Engineer: The target is a polyketide cyclase/dehydrase/lipid transport protein from Actinophytocola.

Target sequence: MVELKIWTTRQRFKVAALPKRVYELVADIEGWPTVFDTVATVEPLGIERACERFRIVERSGNSWVSVREANPRRLQVRYRRTDAPTPLESMAGVWRIEPKAVGVVVALDHYFSVADDDAETAAEAGRRITAIGAAMLGSLRRTAEFGVVTHHLPTPADRAAQERKAS

Starting minibinder sequence: MSISSESFSEALRKLFFYLYFLILYYEAKINRMRESGNADEEELRRAERMLEILEKAKRIVDRLQ

Computed backbone of the complex, before any changes:
């Protein structure tokens, strides 16, 4: 049997909203364009062995395929990418909503492998996965706590102003 | 020695995806061997048996979650 190294990242965010509401925002992936600023569209690709397949198109133009398994009883969504980008060979994640006395804790864990089990490559990939996950958890929290989707890319005017300040 | 329920659950999730990634590895290996005109039949049979074992193990681990 071949031996693989699997790296893990673990993130936790407190969200002051009802468990069912937070779960539904995560599980209803077709609504993600209204929750996550980076997501432009989500296209259903069908069901395979109780897993739903979706193409996620990012506003950058990049796309990827998520194979998802939602469990509303456990308030959990497991997913994997069918097309992990270099330097990743495999990538999967688990969303969990843990009800608390006040609000919830949203847990986002990722599991991944890299070519040649290279630890330096894995560390860099883990930092990027963590950064992306933090942004997603922040957007999820903002949406869930205010009940209004206002998170989207800046308008052209906003971009022009930002570009003047940056340069 | 006591293990918290959260720590046990985390270990099971890691094991589940470890088995899943191994399944992907062996599926790719088997496909490459089947497409080759010179595949070693004994090696192919061993890889197929390993895939079967891993799929069963993954189902067991999944039930524990």
């Amino acid at each position: 049997m071949v031996e693989l190294k699997i790296w893990t990242t673990r993130q936790r965010f407190k969200v002051a909203a009802l468990p069912k509401r937070v779960y539904e925002l995560v599980a209803d992936i077709e609504g993600w364009p209204t929750v996550f600023d980076t997501v432009a569209t989500v296209e259903p690709l069908g069901i395979e062995r109780a897993c739903e397949r979706f193409r996620i198109v990012e506003r950058s133009g990049n796309s990827w395929v998520s194979v998802r398994e939602a469990n509303p009883r456990r308030l959990q969504v497991r997913y994997r990418r069918t097309d992990a980008p270099t330097p990743l060979e495999s990538m999967a994640g688990v969303w969990r909503i843990e009800p608390k006395a006040v609000g919830v804790v949203v847990a986002l864990d990722h599991y991944f492998s890299v070519a040649d089990d290279d630890a330096e490559t894995a560390a860099e990939a883990g930092r990027r996965i963590t950064a992306i996950g933090a942004a997603m958890l922040g957007s999820l929290r903002r949406t869930a706590e205010f009940g209004v989707v206002t998170h989207h890319l800046p308008t052209p005017a906003d971009r022009a102003a930002q570009e003047r300040k940056a340069s | 020695m006591s293990i918290s329920s959260e720590s046990f659950s985390e270990a099971l999730r890691k094991l589940f995806f470890y088995l899943y990634f191994l399944i992907l590895y062996y599926e790719a290996k088997i496909n490459r061997m089947r497409e080759s005109g010179n595949a070693d039949e004994e090696e192919l049979r061993r890889a197929e048996r390993m895939l079967e074992i891993l799929e069963k193990a993954k189902r067991i681990v999944d039930r524990l979650q």

Analyst: All structures and outcomes here are computed predictions, and none has been confirmed by experiment.

Engineer: The first step is Glu10Ile/Phe17Pro/Tyr18Ser, in the binder's first helix. Glu10 forms a salt bridge with target Arg10, Phe17 lies against target Arg78, Ala92, Val94 and Tyr111, and Tyr18 meets target Leu4 and Ile6. What does this do to predicted binding?

Analyst: It weakens it greatly, leaving no reliable pose. Proline probably disrupts the helix, but a salt bridge and aromatic packing disappear too, so no single substitution can be blamed.

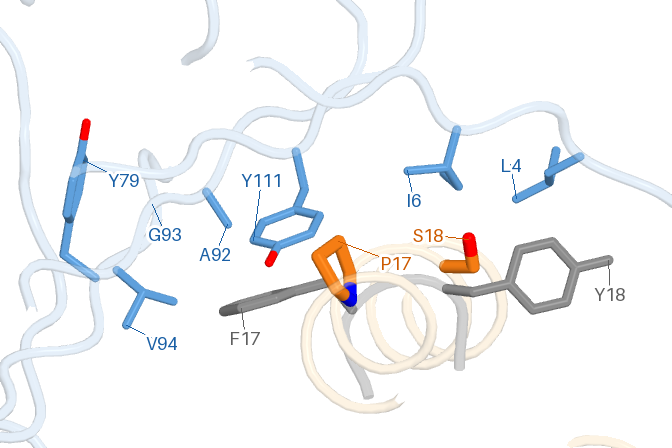
Phe17Pro/Tyr18Ser laid onto the parent's pose near target Leu4, Ile6, Val94 and Tyr111, with old side chains gray, new ones orange and target residues blue. Only one of the repeated predictions is pictured each time, with dashes for its possible hydrogen bonds; some don't hold up in repeat predictions, and the text doesn't count them.

Engineer: Next is Arg13Met/Tyr20Pro/Asp62Gly. Arg13 touches target Val94 and the like-charged Arg96, Tyr20 stacks against and hydrogen-bonds to target Arg80, and Asp62, in the second helix, pairs with target Arg78. What happens to predicted affinity?

Analyst: It falls sharply, and the binder finds no dependable placement. Proline and glycine both tend to destabilize helices, which could outweigh any relief of charge repulsion.

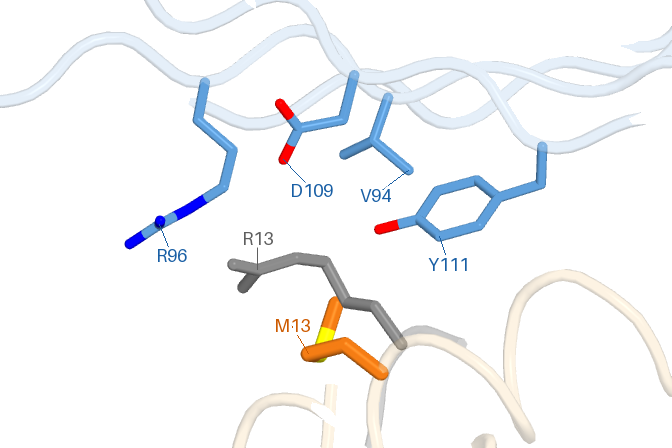
Arg13Met overlaid on the parent's pose, beside target Val94, Arg96 and Tyr111.

Engineer: Binder Phe21 nestles among target Ile6, Ser90, Met91, Ala92, Tyr111 and Phe112. Does Phe21Trp cost us any predicted binding?

Analyst: Yes, a great deal, and the pose becomes uncertain. The larger indole ring is probably too bulky for this enclosed site.

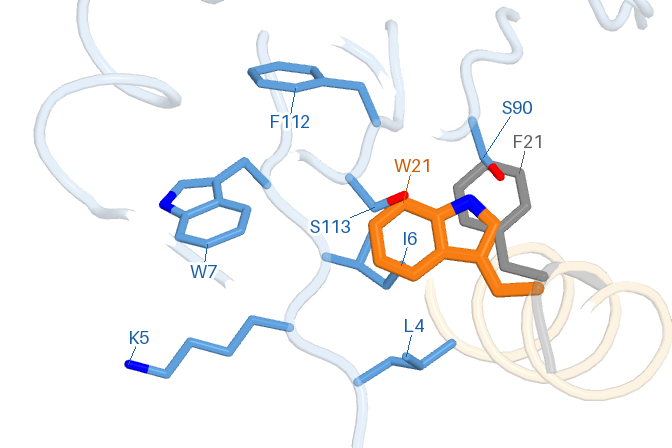
Phe21Trp placed on the parent's pose, near target Ile6, Ser90 and Phe112.

Engineer: Binder Lys14 rests on target Tyr111. Could Lys14Val boost predicted binding?

Analyst: No, it likely stays level, so we keep the parent sequence. Valine only grazes target Thr8 and Tyr111, suggesting that the lysine's contact contributes little.

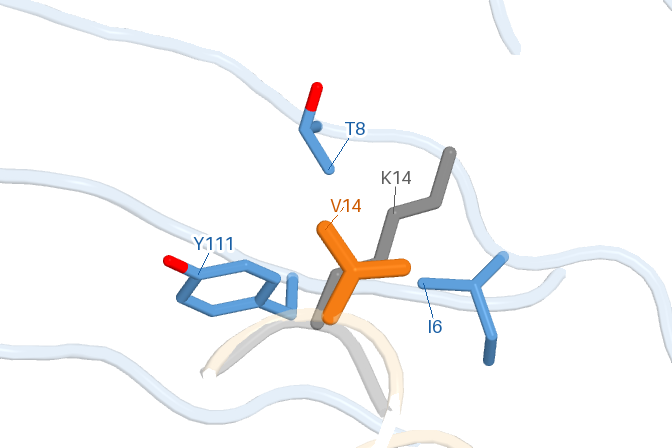
Lys14Val with target Ile6, Thr8 and Tyr111.

Engineer: Binder Phe16 leans on target Arg78. What does Phe16Thr do to binding?

Analyst: It is predicted to weaken it severely, with no trustworthy pose. An aromatic face suits arginine's flat, charged end, and threonine probably can't cover it.

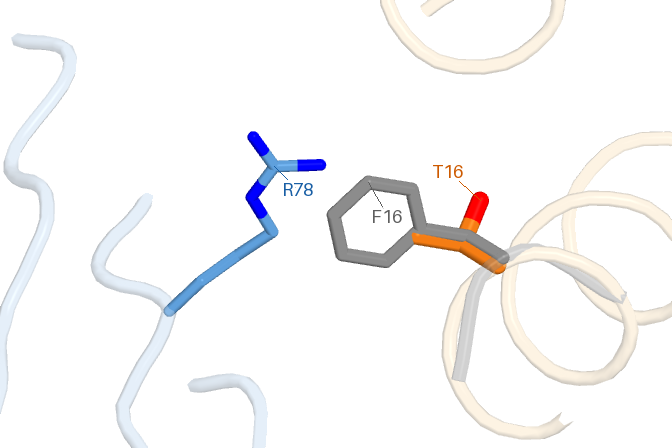
Phe16Thr superimposed on the parent's pose, beside target Arg78.

Engineer: Tyr20Asp replaces the binder ring that stacks on and hydrogen-bonds to target Arg80. What does it do to affinity?

Analyst: Predicted affinity drops steeply, and no clear binding mode remains. The charges are complementary, but aspartate may be too short to pair well, and it is a poor helix former.

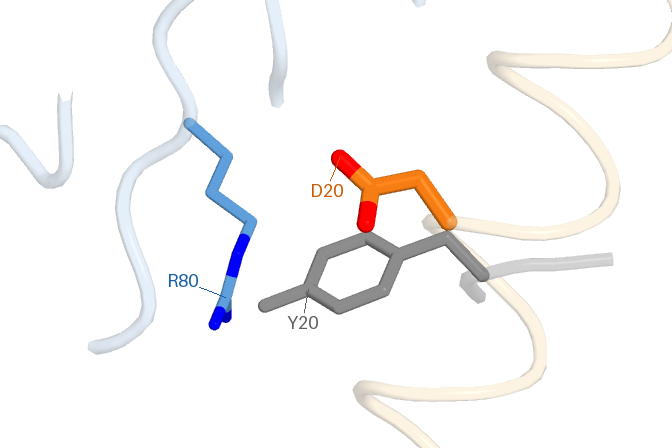
Tyr20Asp next to target Arg80.

Engineer: Glu10Leu/Phe17Gln/Tyr18Arg revisits the binder's salt bridge to target Arg10, its ring over target Ala92 and Val94, and its contact with target Leu4 and Ile6. Is there a cost?

Analyst: Yes, a heavy loss of predicted binding, with the placement unresolved. There is no proline this time, so polar groups facing a hydrophobic surface are a plausible cause, though the missing salt bridge may contribute.

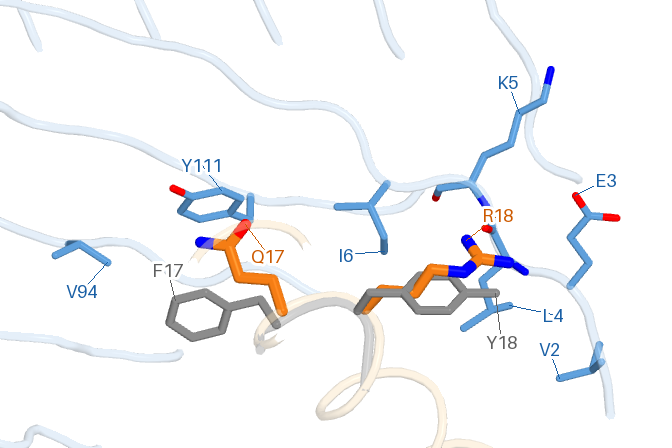
Phe17Gln/Tyr18Arg laid over the parent's pose, near target Leu4, Ile6, Val94 and Tyr111.

Engineer: The binder's last residue, Gln65, hydrogen-bonds through its backbone to target Arg74. Could Gln65Arg strengthen binding?

Analyst: No, it is predicted to reduce it drastically, and the pose is no longer credible. Repulsion from target Arg74 and Arg78 may be involved.

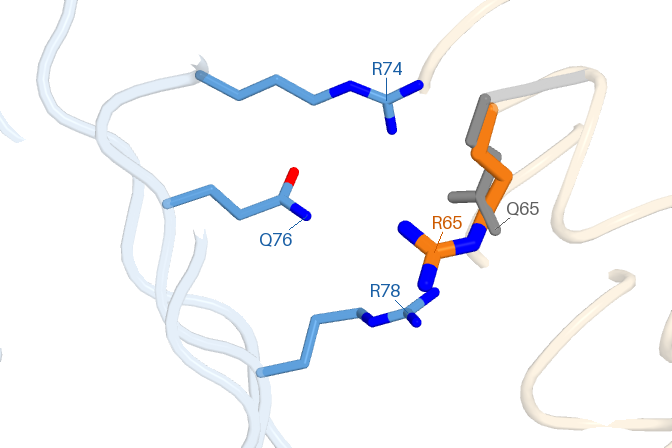
Gln65Arg set on the parent's pose, near target Arg74, Gln76 and Arg78.

Engineer: What does Gln65Tyr, at that same backbone contact with target Arg74, do to binding?

Analyst: It weakens predicted binding. The hydrogen bond survives, so the contacts don't explain the loss.

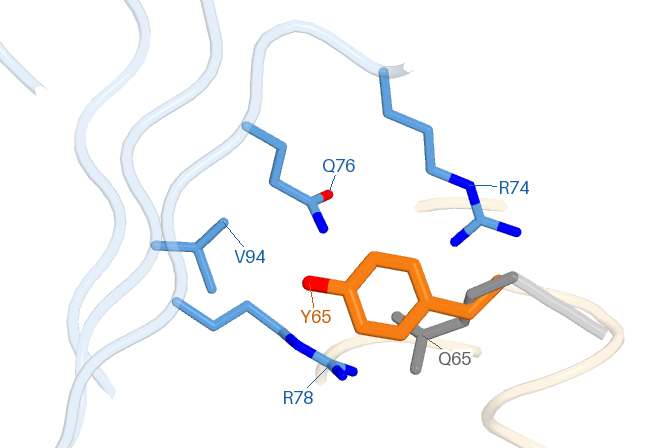
Gln65Tyr with target Arg74, Gln76, Arg78 and Val94.

Engineer: Binder Asp62 makes its salt bridge to target Arg78 close to the like-charged target Glu69. How does Asp62Thr affect affinity?

Analyst: It lowers predicted affinity. Threonine has no lasting contact, and although binder Gln65 gains a hydrogen bond to target Arg78, that apparently can't replace the charge pair.

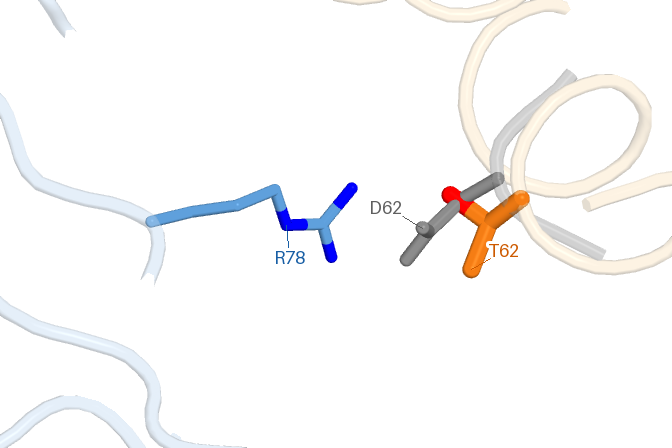
Asp62Thr beside target Arg78.

Engineer: Phe21Ile changes the binder ring lying between target Ile6, Tyr111, Phe112 and the stretch from Ser90 to Ala92. Does it cost us anything?

Analyst: No, it gains predicted binding and becomes the parent sequence. Isoleucine keeps target Ile6, Ser90, Met91 and Tyr111. Binder Phe17, Tyr20 and Leu24 now reach target Gly93, Ala92 and Ser90 respectively, while binder Lys14 leaves target Tyr111 and binder Tyr18 leaves target Leu4. The smaller side chain may let the helix settle closer to the strand.

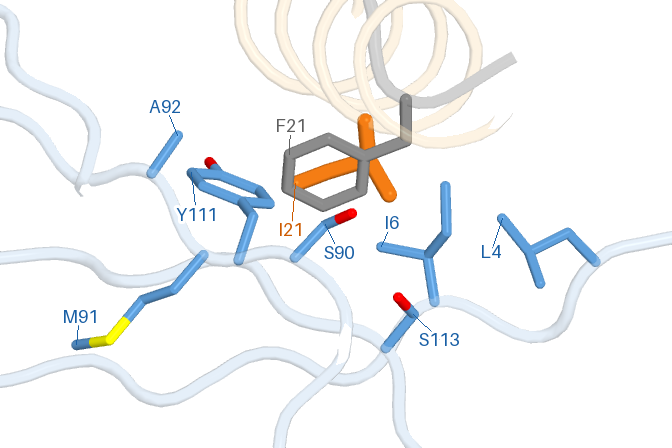
Phe21Ile among target Ile6, Ser90, Met91, Ala92 and Tyr111.

Engineer: Binder Phe17 now covers target Arg78, Ala92, Gly93, Val94 and Tyr111. Could Phe17Trp boost binding?

Analyst: Yes, the prediction improves, and we carry it forward. Tryptophan keeps those partners except Gly93, while binder Arg13 slips off target Arg96 and binder Ile21 off target Met91. With no new partners, the gain may come from a broader ring covering the same patch more fully.

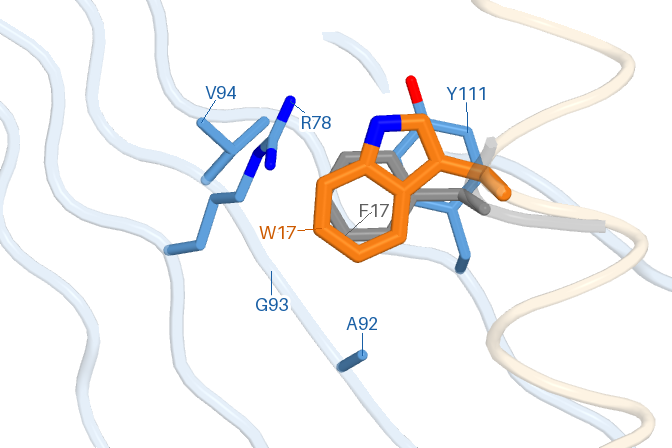
Phe17Trp against target Arg78, Ala92, Gly93, Val94 and Tyr111.

Engineer: Leu54, in the binder's second helix, just brushes target Met1. What does Leu54Ala do to binding?

Analyst: It is predicted to weaken it. Alanine makes no persistent contact, though binder Tyr18 gains packing and a hydrogen bond to the backbone of target Leu4. The interface hardly explains this result; perhaps leucine helps hold the binder's helices together.

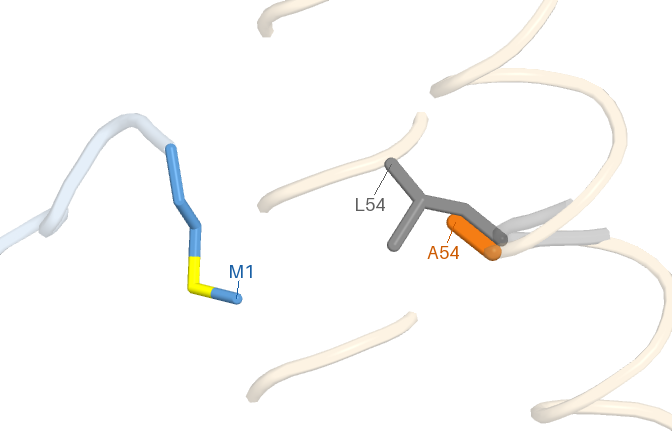
Leu54Ala near target Met1.

Engineer: Now Tyr20Gln/Leu24Ala/Glu55Leu. Tyr20 hydrogen-bonds to target Arg80 and touches target Ala92, Leu24 sits on target Arg80 and Ser90, and Glu55 pairs with target Arg49. What does this do to affinity?

Analyst: It raises predicted affinity, giving a new parent sequence. Gln20 keeps the hydrogen bond, Ala24 keeps its partners, and Leu55 lies along target Arg49. Binder Trp17, Ile21 and Ile23 pick up target Gly93, Met91 and Arg80 respectively, although binder Glu27 loses a salt bridge to target Arg49. Less bulk may allow a closer fit, but the individual contributions can't be separated.

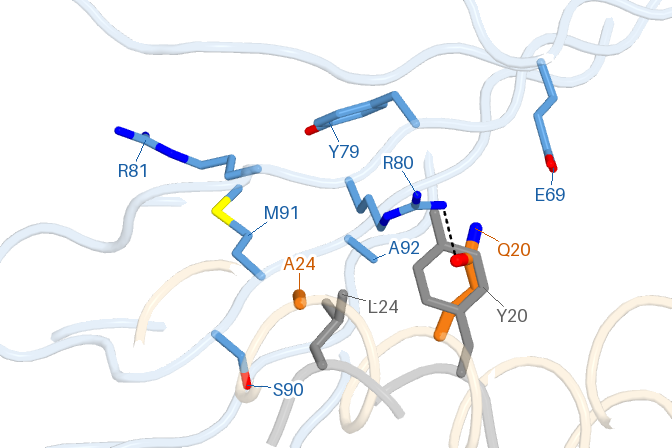
Tyr20Gln/Leu24Ala near target Arg80, Ser90, Met91 and Ala92.

Engineer: Take Ile21Met/Leu22Gln/Glu27Asp. Ile21 contacts target Ile6, Ser90, Met91 and Tyr111, and Leu22 touches target Met1 and Leu4. Glu27 meets target Thr82 and forms a salt bridge with target Arg80. Is there a cost?

Analyst: Yes, predicted binding is weaker. Met21 extends to target Phe112, Gln22 hydrogen-bonds to the backbone of target Val2, and Asp27 retains the salt bridge. However, binder Gln20 and Tyr26 lose their hydrogen bonds to target Arg80 and Val2 respectively, which may outweigh those additions.

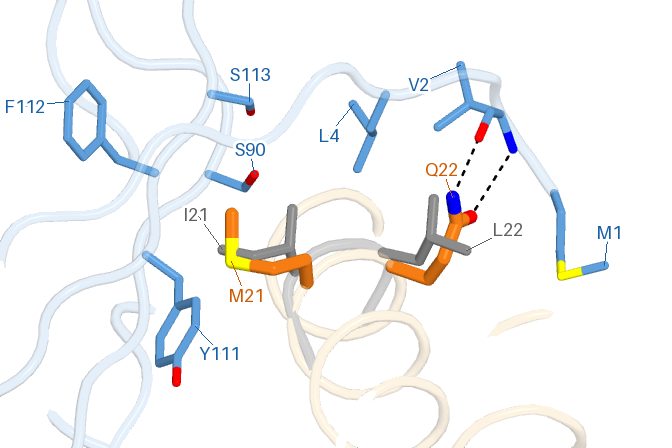
Ile21Met/Leu22Gln with target Met1, Val2, Leu4, Tyr111 and Phe112.

Engineer: Consider Ile21His/Leu55His/Lys58Ile. Ile21 occupies the site by target Ile6 and Tyr111, Leu55 rests on target Arg49, and Lys58 pairs with target Glu69 near target Arg80. Could this boost binding?

Analyst: No, predicted binding falls a long way. His21 hydrogen-bonds to target Ser90 and His55 stays on target Arg49, but Ile58 loses the salt bridge and binder Gln20 loses its hydrogen bond to target Arg80. Those losses, or burying a polar ring at position 21, could be responsible.

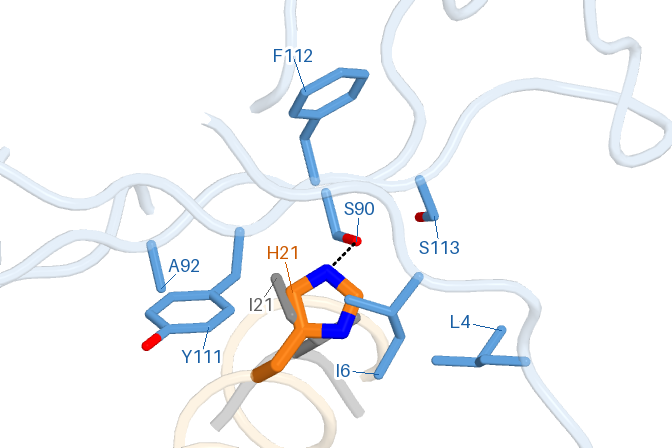
Ile21His among target Leu4, Ile6, Ser90, Tyr111 and Phe112.

Engineer: What does Leu22Gln do alone, replacing the leucine against target Met1 and Leu4?

Analyst: Nothing notable; predicted binding holds steady, and the parent sequence stays. Glutamine touches target Met1 and Val2 and hydrogen-bonds to the Val2 backbone, perhaps offsetting the lost hydrophobic packing. The earlier decline therefore probably involves Ile21Met, Glu27Asp or the combination.

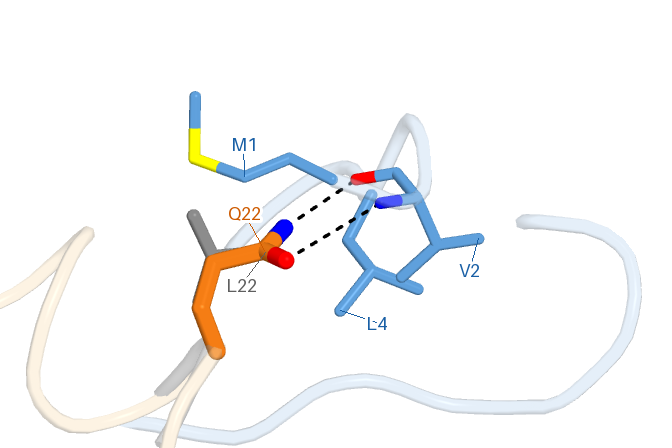
Leu22Gln beside target Met1, Val2 and Leu4.

Engineer: Which design comes out best overall?

Analyst: The one carrying Phe17Trp/Tyr20Gln/Phe21Ile/Leu24Ala/Glu55Leu, which has a confidently modelled interface and is predicted to bind far better than the start.

Final sequence: MSISSESFSEALRKLFWYLQILIAYYEAKINRMRESGNADEEELRRAERMLEILLKAKRIVDRLQ

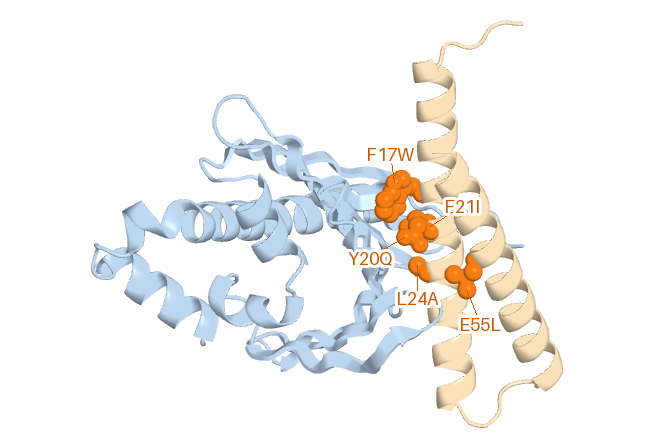
The whole final complex, with the target pale blue, the binder pale orange and side chains that differ from the start as orange spheres.

Engineer: What does this target want from a binder?

Analyst: The predictions favor a helix with well-sized hydrophobic side chains against the target's strands. Binder position 17 suits a broad aromatic over target Ala92, Val94 and Tyr111, while position 21 prefers compact isoleucine beside target Ile6 and Ser90. Phe16 is favored against target Arg78. Gln20, hydrogen-bonding to target Arg80, works in combination with Ala24 and Leu55.

Around that core, the modelled complex pairs binder Asp62 with target Arg78, binder Glu27 with target Arg80 and binder Lys58 with target Glu69, though only Asp62 is tested alone. Binder positions 14 and 22 show some tolerance, whereas Leu54 and Gln65 are best kept.

The predictions argue against tryptophan at 21, threonine at 16 or 62, aspartate at 20 and arginine at 65. Less directly, they also disfavor helix prolines and polar residues at 17, 18 and 21.